Side-chain substitutions in an antibody Fv against a chagasin domain protein

The target was the Asgard group proteinase inhibitor I42 chagasin domain-containing protein: MKPPTELIDVEWKTESEREFRVGDVFRLRFHRHGSVGEDAEVEVSDTEVISHEQTETKYLHPERMKPGWSGGDAERGYWTFKAKKPGTATITVRVLFRFEVESEHQVEITVVE

The starting Fv, numbered sequentially along each chain, was: VH: QVQLQESGPGLVKPSETLSLTCTVSGFSVTDNELHWVRQAPGKGLEWLGVIYYGGVGFYNTPFTSRLTISVDTSKNQFSLKLSSVTAADTAVYYCAREYQSAIAHWGQGTLVTVSS VL: EIVLTQSPDFQSVTPKEKVTITCRASQSVGFDLHWYQQKPDQSPKLLIKHISQLQSGIPSRFSGSGSGTDFTLTINSLEAEDAATYYCQQEYDGLYTFGQGTKLEIK

Co-folded model of the target and the binder:
């Protein structure tokens, strides 16, 4: 599947709802930092309305993966989703610290024709 | 309405620490990526650093030894401390909020002069 | 380290003309290239994010294009109010690097 020519970001930390049309592709940016115990997870309430297409990550500071540096395993990631059919689904993002949920954010997605 | 306001002393002596606070409204400092950017008189924009949700700061390379960005969740503020300042640190300092991957919301800026 | 080089540094332009500002990255920045406008004594304002996504409230005479390392901001039919300094900015590598700026002046 080719990536879309226009990138549509949803700011899940502060947006509580968003509307898309069938066929729209959108993404949520997240960060994680394994050495300090920070992670993020995503869940979709109705995978027939919204499908999770891809998760991509990259290290932000690969030069700091050397001994004696800090922050070298910090990652930026994207979860990419596709609006599949009309309806409503909730995307839940959980931010974790040391394996415990530190915060939870929900975005209600409405898909229309 | 999203708003950011810088505050702090406008004059700092060389070798001391520049300390600024950004007071925000319309969003929480704990749920956002928050930036400091400066602009020396007559010069371009210079990114200083960001603090991510979870309290981890990332700084522009020249500032890694001198810069700290931190949050105060009880006051809904985030701050900048830049140690060992010189005249080269004289600039307008902006606090800003990232939204959908770009730096979308900016404070009005505050001039800090480093002078003996 | 990614460096953004804008061209030109300065341009004096007649109203109604088309203006093109370029931004070249020292390595690919993917889609993570944004444009800002700064009028004298004002804070920067986000114009375009992700190469070509025009922000709400920005006139349609502004557009962005490009890919990889070469990007362009275009003003189709310059207005007097567009006199400002324009910056490109990337965040691909987790550092938020600005170009040196392009100052537009109206003649």
């Amino acid at each position: 599947m080719k990536p879309p020519t226009e990138l549509i970001d949803v700011e899940w930390k502060t947006e509580s709802e968003r509307e898309f049309r069938v066929g729209d592709v959108f993404r949520l940016r997240f960060h994680r930092h394994g050495s300090v115990g920070e992670d993020a997870e995503v869940e979709v309430s109705d995978t027939e309305v919204i499908s999770h297409e891809q998760t991509e990550t990259k290290y932000l500071h690969p030069e700091r993966m050397k001994p004696g540096w800090s922050g070298g395993d910090a990652e930026r990631g994207y979860w990419t989703f596709k609006a599949k059919k009309p309806g409503t689904a909730t995307i839940t993002v959980r931010v974790l610290f040391r394996f415990e949920v530190e915060s939870e954010h929900q975005v209600e997605i409405t898909v229309v024709e | 309405q999203v708003q950011l306001q810088e505050s702090g002393p406008g004059l700092v002596k060389p070798s001391e620490t520049l300390s600024l606070t950004c007071t925000v409204s319309g969003f929480s400092v704990t749920d956002n990526e928050l930036h400091w950017v400066r602009q020396a008189p007559g010069k371009g924009l210079e990114w200083l650093g960001v603090i991510y949700y979870g309290g981890v700061g990332f700084y522009n390379t020249p500032f890694t030894s001198r810069l700290t960005i931190s949050v105060d969740t009880s006051k809904n503020q985030f701050s900048l401390k830049l140690s060992s300042v010189t005249a080269a640190d004289t600039a307008v300092y902006y606090c800003a909020r990232e939204y959908q991957s770009a730096i979308a919301h900016w404070g009005q800026g505050t001039l800090v002069t480093v002078s003996s | 380290e990614i460096v953004l080089t804008q061209s030109p540094d300065f341009q004096s332009v007649t109203p109604k003309e088309k203006v093109t500002i370029t931004c070249r990255a020292s390595q690919s920045v993917g889609f993570d290239l944004h444009w800002y406008q700064q009028k004298p004594d004002q804070s920067p304002k986000l114009l375009i994010k992700h190469i070509s996504q025009l922000q709400s409230g920005i006139p349609s005479r502004f557009s962005g294009s490009g890919s990889g390392t070469d990007f362009t901001l275009t003003i189709n039919s310059l207005e007097a109010e567009d006199a400002a300094t324009y910056y490109c900015q990337q965040e691909y590598d987790g550092l938020y690097t600005f170009g040196q700026g392009t100052k537009l002046e109206i003649k």

Every structure and outcome here was computed rather than measured, with each effect judged from a predicted interface.

Mutant 1. Carrying VL Glu91Gln, the Fv was predicted to bind more weakly than the starting design, which served as the baseline. In CDR-L3, the glutamate had formed salt bridges with target Arg29 and Arg76, plus a backbone hydrogen bond to the latter. Glutamine has a similar length but no charge. The mutant could not be placed reliably on the target, so the cause remained uncertain, and the substitution was dropped.

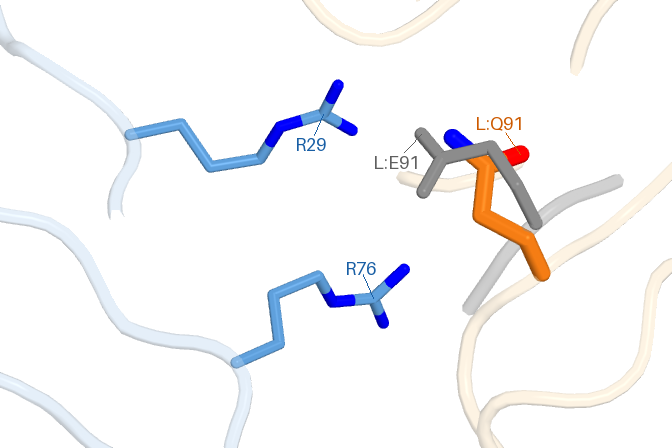
VL Glu91Gln is shown with the old side chain in gray, the new one in orange, and target Arg29 and Arg76 in blue. The close-ups each come from a single predicted structure, whose polar contacts are dashed; the text follows the consensus of the predictions, so the two can differ.

Mutant 2. In terms of predicted binding, VH Arg97Gly was a large step backward from the baseline. This arginine at the base of CDR-H3 had only grazed target Thr14, too little contact to explain the loss, and the mutant gave no dependable bound arrangement. The arginine may have supported the shape of the loop in a way that flexible glycine could not. It stayed in place.

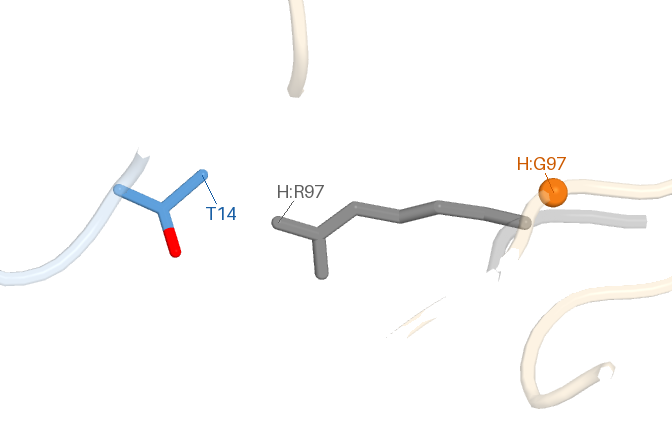
VH Arg97Gly is shown beside target Thr14.

Mutant 3. The VH Asp31Tyr/Tyr53Gln pair was expected to leave the Fv far less able to bind than the baseline. VH Asp31 in CDR-H1 had merely brushed target Lys13 and His105, whereas VH Tyr53 in CDR-H2 had rested against target Trp12, Lys13 and Val95 and hydrogen-bonded to the backbone of target His31. Losing that ring was a plausible cause, but the mutant's placement was uncertain and neither substitution was tested alone. Both were discarded.

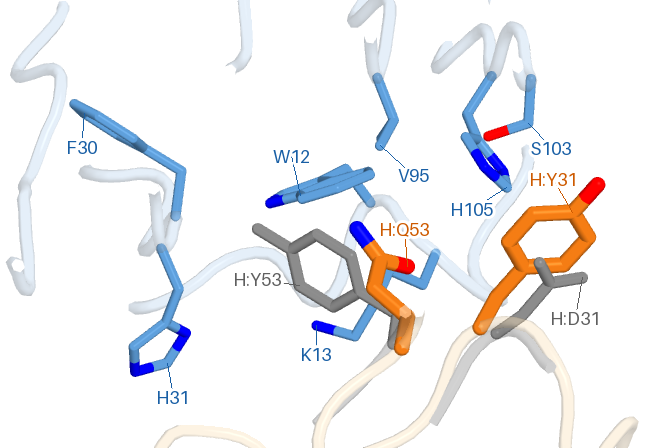
VH Asp31Tyr/Tyr53Gln is overlaid on the earlier design's pose, with target residues including Trp12, Lys13, His31, Val95 and His105.

Mutant 4. Set against the baseline, VL Gly94Val was predicted to outperform it by a wide margin. Glycine in CDR-L3 had scarcely reached target Leu60 and Arg76, while valine packed against both, suggesting that its branched, nonpolar side chain filled a gap. Elsewhere, VH Glu33 traded its salt bridge with target Lys13 for one with Arg29 and no longer sat near the like charge of target Glu11. VH Tyr52 gained contact with target Leu60 and VL Phe31 with target Thr5, while VH Phe58 left target Ala74. This mutant became the baseline.

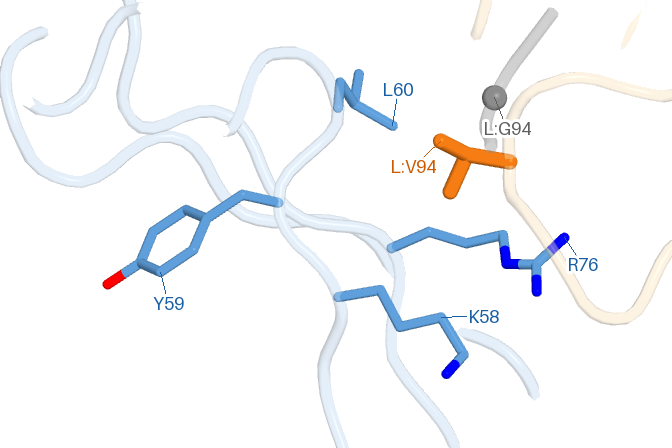
VL Gly94Val is shown among target Lys58, Tyr59, Leu60 and Arg76.

Mutant 5. For VL Glu91Asn, the computed binding outlook was positive. In the current baseline, the glutamate had formed salt bridges with target Arg27 and Arg29 and a hydrogen bond with Tyr78; asparagine retained only the backbone hydrogen bond to target Arg76. VH Ser101 also settled against target Asp9 and lost its hydrogen bonds to Arg29 and Tyr78. These contacts did not readily explain the gain. Since glutamine had fared poorly here, the shorter side chain or the presence of VL Val94 may have mattered more than charge removal. Asparagine was carried forward.

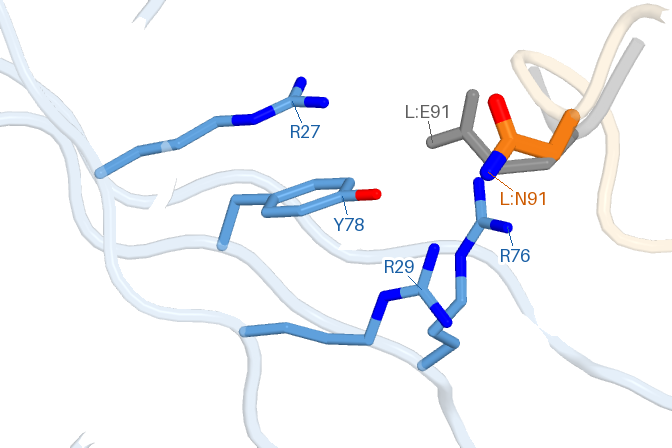
VL Glu91Asn is shown with target Arg27, Arg29, Arg76 and Tyr78.

Mutant 6. Carrying VH Asn32Tyr, the Fv was predicted to bind about as well as the baseline. The CDR-H1 asparagine had made no consistent contact with the target. Tyrosine lay against target Glu11 and Thr14 and hydrogen-bonded to the threonine, while VH Asp31 picked up target Lys13 and VH Tyr52 reached target Arg76. The added contacts brought no clear benefit, and the substitution was not kept.

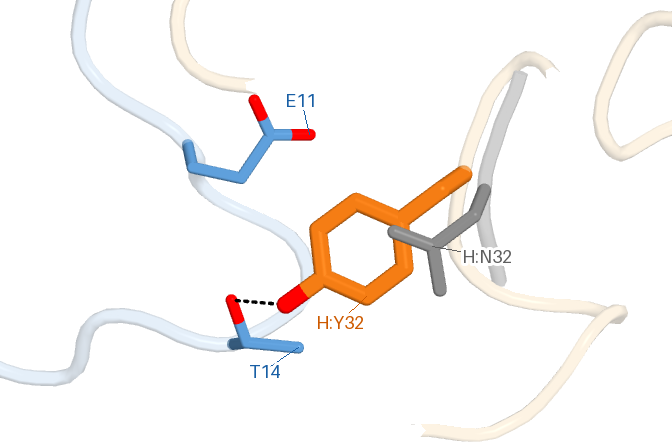
VH Asn32Tyr is shown next to target Glu11 and Thr14.

Mutant 7. In terms of modelled binding, VH Glu98Arg fell far behind the baseline. The CDR-H3 glutamate had formed a salt bridge with target Arg29, and the mutant yielded no trustworthy placement. Reversing the charge probably replaced that attraction with repulsion, while also demanding room for a longer side chain. Glutamate was retained.

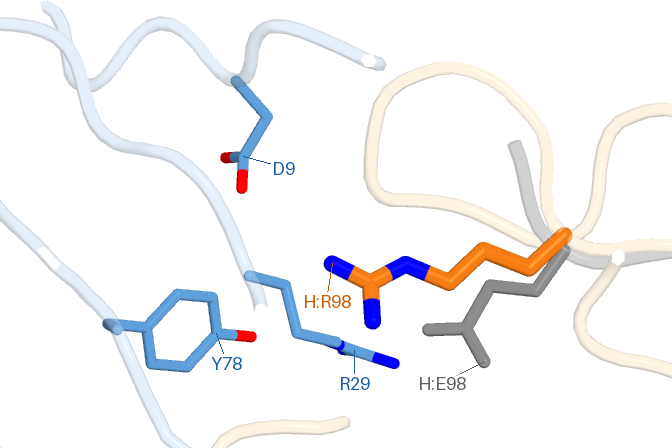
VH Glu98Arg is overlaid on the earlier design's pose, with target Asp9, Arg29 and Tyr78.

Mutant 8. The VH Glu33Asp/Val56Tyr pair was expected to leave the Fv better able to bind than the baseline. In CDR-H1, the shorter aspartate preserved the salt bridge to target Arg29, but its packing shifted from that residue to target His31, with which it also formed a hydrogen bond. In CDR-H2, valine had only skimmed target His33, Leu60 and Ala74; tyrosine lay against them and hydrogen-bonded to target His61. Either the repositioned acid or the broader ring could have helped, and their effects were not separated. Both entered the baseline.

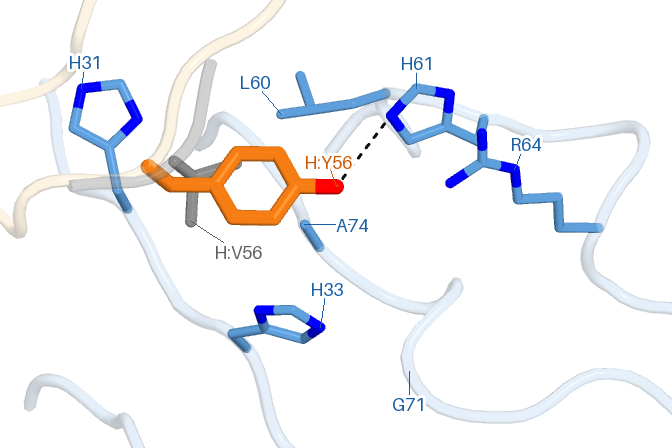
VH Val56Tyr is shown with target residues including His33, Leu60, His61 and Ala74.

Mutant 9. Compared with the baseline, VL Gln53Asn was predicted to roughly match it. The CDR-L2 glutamine had leaned on target Glu6 and hydrogen-bonded to the backbone of Leu7. Asparagine, one carbon shorter, kept the hydrogen bond but gave up the packing, which suggested that this contact with target Glu6 contributed little. The baseline kept glutamine.

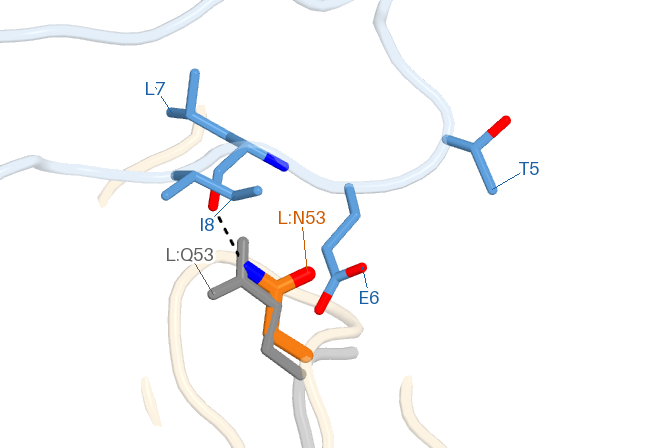
VL Gln53Asn is shown alongside target Thr5, Glu6, Leu7 and Ile8.

Mutant 10. For VH Glu98Asp, the computed binding outlook was neutral. The shorter acid still formed a salt bridge with target Arg29. Elsewhere, VL Asp93 gained a backbone hydrogen bond to target Arg76, and VH Asp33 lost its hydrogen bond to target His31. Taken with the arginine mutant, this suggested that charge mattered more than exact length at VH position 98. The baseline was unchanged.

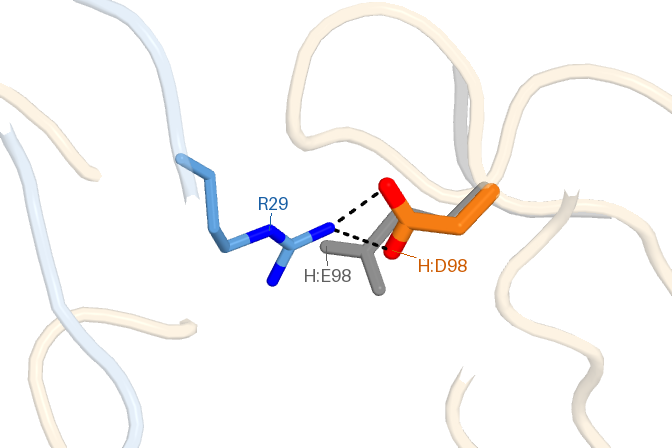
VH Glu98Asp is shown with target Arg29.

Mutant 11. Carrying VL Phe31Tyr, the Fv was expected to bind much as the baseline did. The CDR-L1 phenylalanine had lain along target Pro4, Thr5, Glu6 and Leu7, near the N terminus. Tyrosine preserved that packing except at target Thr5 and added a hydrogen bond to the backbone of target Pro4. Either aromatic ring seemed to suit this stretch, and phenylalanine stayed.

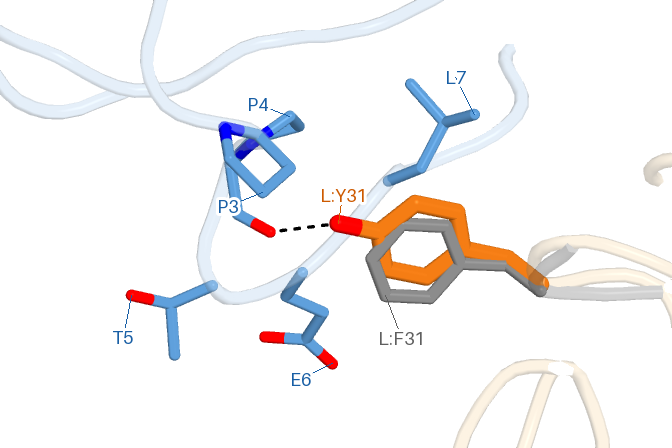
VL Phe31Tyr is shown beside the target segment from Pro3 to Leu7.

Mutant 12. In terms of predicted binding, VL Tyr92Asn was neither a gain nor a loss. The CDR-L3 tyrosine had rested on target Lys58, whereas asparagine hydrogen-bonded to that lysine through both backbone and side chain. The backbone hydrogen bond to target Arg76 persisted. Polar contacts apparently made up for the missing ring, but the substitution was not adopted.

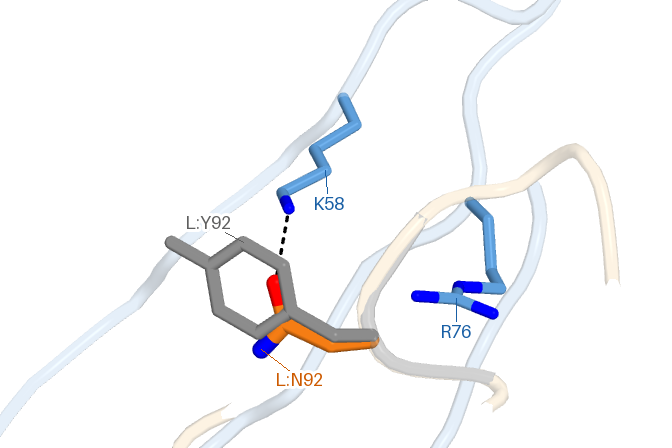
VL Tyr92Asn is shown with target Lys58 and Arg76.

Mutant 13. The VH Phe58Met/Ser101Ile pair was expected to leave the Fv less able to bind than the baseline. In CDR-H2, methionine kept phenylalanine's contact with target Leu60 but not with His61. In CDR-H3, isoleucine packed against target Asp9, Arg29 and Tyr78 but lacked serine's hydrogen bond to Asp9. VH Asp33 also lost its hydrogen bond to target His31, and VL Phe31 its contact with target Thr5. The missing ring, a nonpolar group among charged residues, or both may have been responsible. The pair was dropped.

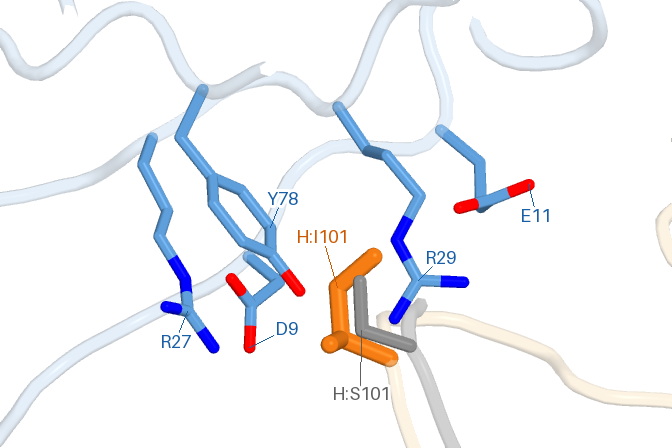
VH Ser101Ile is shown among target Asp9, Glu11, Arg27, Arg29 and Tyr78.

Mutant 14. Set against the baseline, VH Tyr53Trp came out about level in the predictions. Like tyrosine, tryptophan packed against target Trp12, Lys13 and His31 and hydrogen-bonded to the histidine, and it also reached target Val95. VH Asp31 gained contact with target Thr14, and VH Asn32 a hydrogen bond to target Glu11. The site appeared to accept a larger aromatic ring without rewarding it, so tyrosine remained.

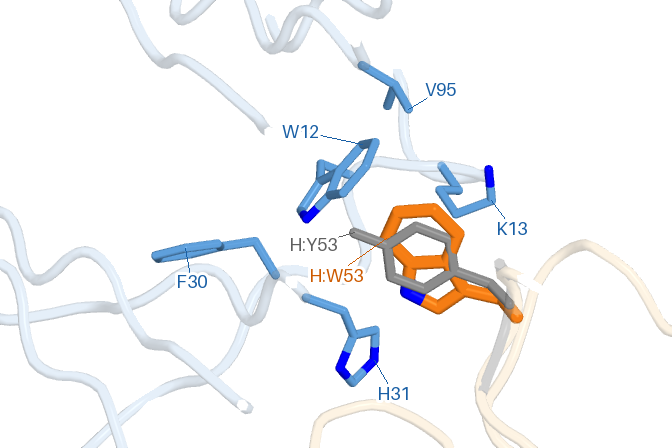
VH Tyr53Trp is shown with target Trp12, Lys13, Phe30, His31 and Val95.

Mutant 15. For VL Tyr96Arg, the computed binding outlook was negative. The CDR-L3 tyrosine had hydrogen-bonded to target Arg29, whereas arginine brought a positive charge close to target Arg29 and Arg76. VL Tyr92 exchanged its packing against target Lys58 for a backbone hydrogen bond, and new hydrogen bonds linked VH Ser101 to target Arg29 and the VL Asp93 backbone to target Arg76. Repulsion and the lost tyrosine contact probably outweighed these adjustments. The substitution was rejected.

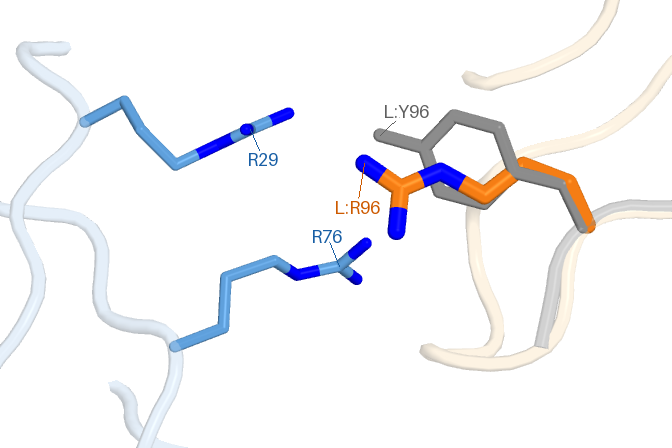
VL Tyr96Arg is shown beside target Arg29 and Arg76.

Mutant 16. Carrying VH Ser101Pro/VL Tyr96Ile, the Fv was predicted to bind more weakly than the baseline. Proline lay against target Asp9 and Arg29 but lacked serine's hydrogen bond to Asp9. Isoleucine lost tyrosine's hydrogen bond to target Arg29 and found no lasting contact of its own. Losing either hydroxyl could have contributed, as could proline's constraint on CDR-H3, but the pairing left the cause unresolved. Neither substitution was kept.

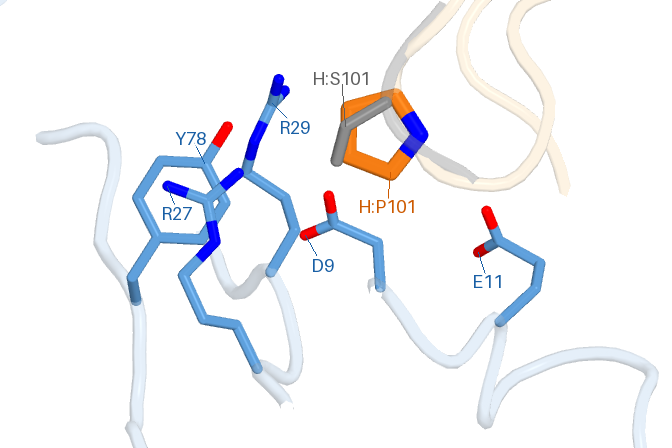
VH Ser101Pro is shown with target Asp9, Glu11, Arg27, Arg29 and Tyr78.

The best design overall was mutant 8, which combined VH Glu33Asp/Val56Tyr with VL Glu91Asn/Gly94Val. Its interface was modelled with confidence, and it was predicted to bind far better than the starting design.

Its sequence was: VH: QVQLQESGPGLVKPSETLSLTCTVSGFSVTDNDLHWVRQAPGKGLEWLGVIYYGGYGFYNTPFTSRLTISVDTSKNQFSLKLSSVTAADTAVYYCAREYQSAIAHWGQGTLVTVSS VL: EIVLTQSPDFQSVTPKEKVTITCRASQSVGFDLHWYQQKPDQSPKLLIKHISQLQSGIPSRFSGSGSGTDFTLTINSLEAEDAATYYCQQNYDVLYTFGQGTKLEIK

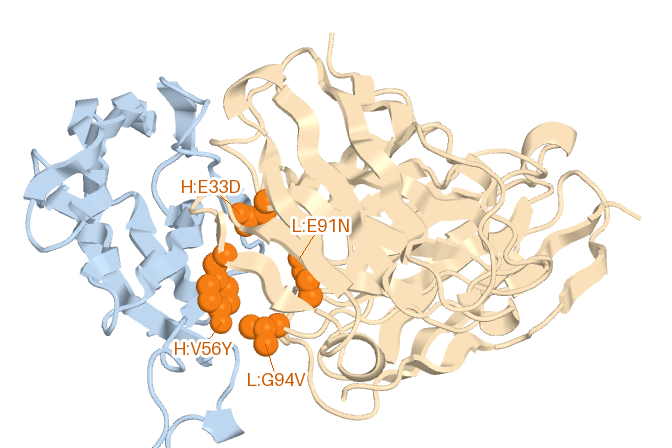
The whole final complex is shown with the target in pale blue, the Fv in pale orange, and the side chains that differ from the start as orange spheres.

Against this target, the predictions favored acidic and hydrogen-bonding partners for target Arg29: aspartate at VH 33, either acid at VH 98, and tyrosine at VL 96. That preference did not extend to VL 91, where neutral asparagine improved on glutamate, although glutamine in the starting design did not. They also favored nonpolar and aromatic cover around target Leu60. Valine at VL 94 gave the clearest gain, tyrosine at VH 56 was favored jointly with VH Asp33, and VH Tyr52 and Phe58 shared the same patch.

Aromatic rings suited VH 53, beside target Trp12, Lys13 and His31, and VL 31, along the target's N-terminal loop, with some freedom in the choice of ring. VL 53 and VL 92 tolerated asparagine. Serine at VH 101 appeared a good partner for target Asp9, although its replacements were only tested alongside other substitutions.

The predictions argued against placing a positive charge near target Arg29 and Arg76 or replacing VH Arg97 with glycine. They also disfavored the paired substitutions that removed the ring at VH 53 or VH 58, or the hydroxyls at VH 101 and VL 96. Extra contacts alone were an unreliable guide to stronger predicted binding.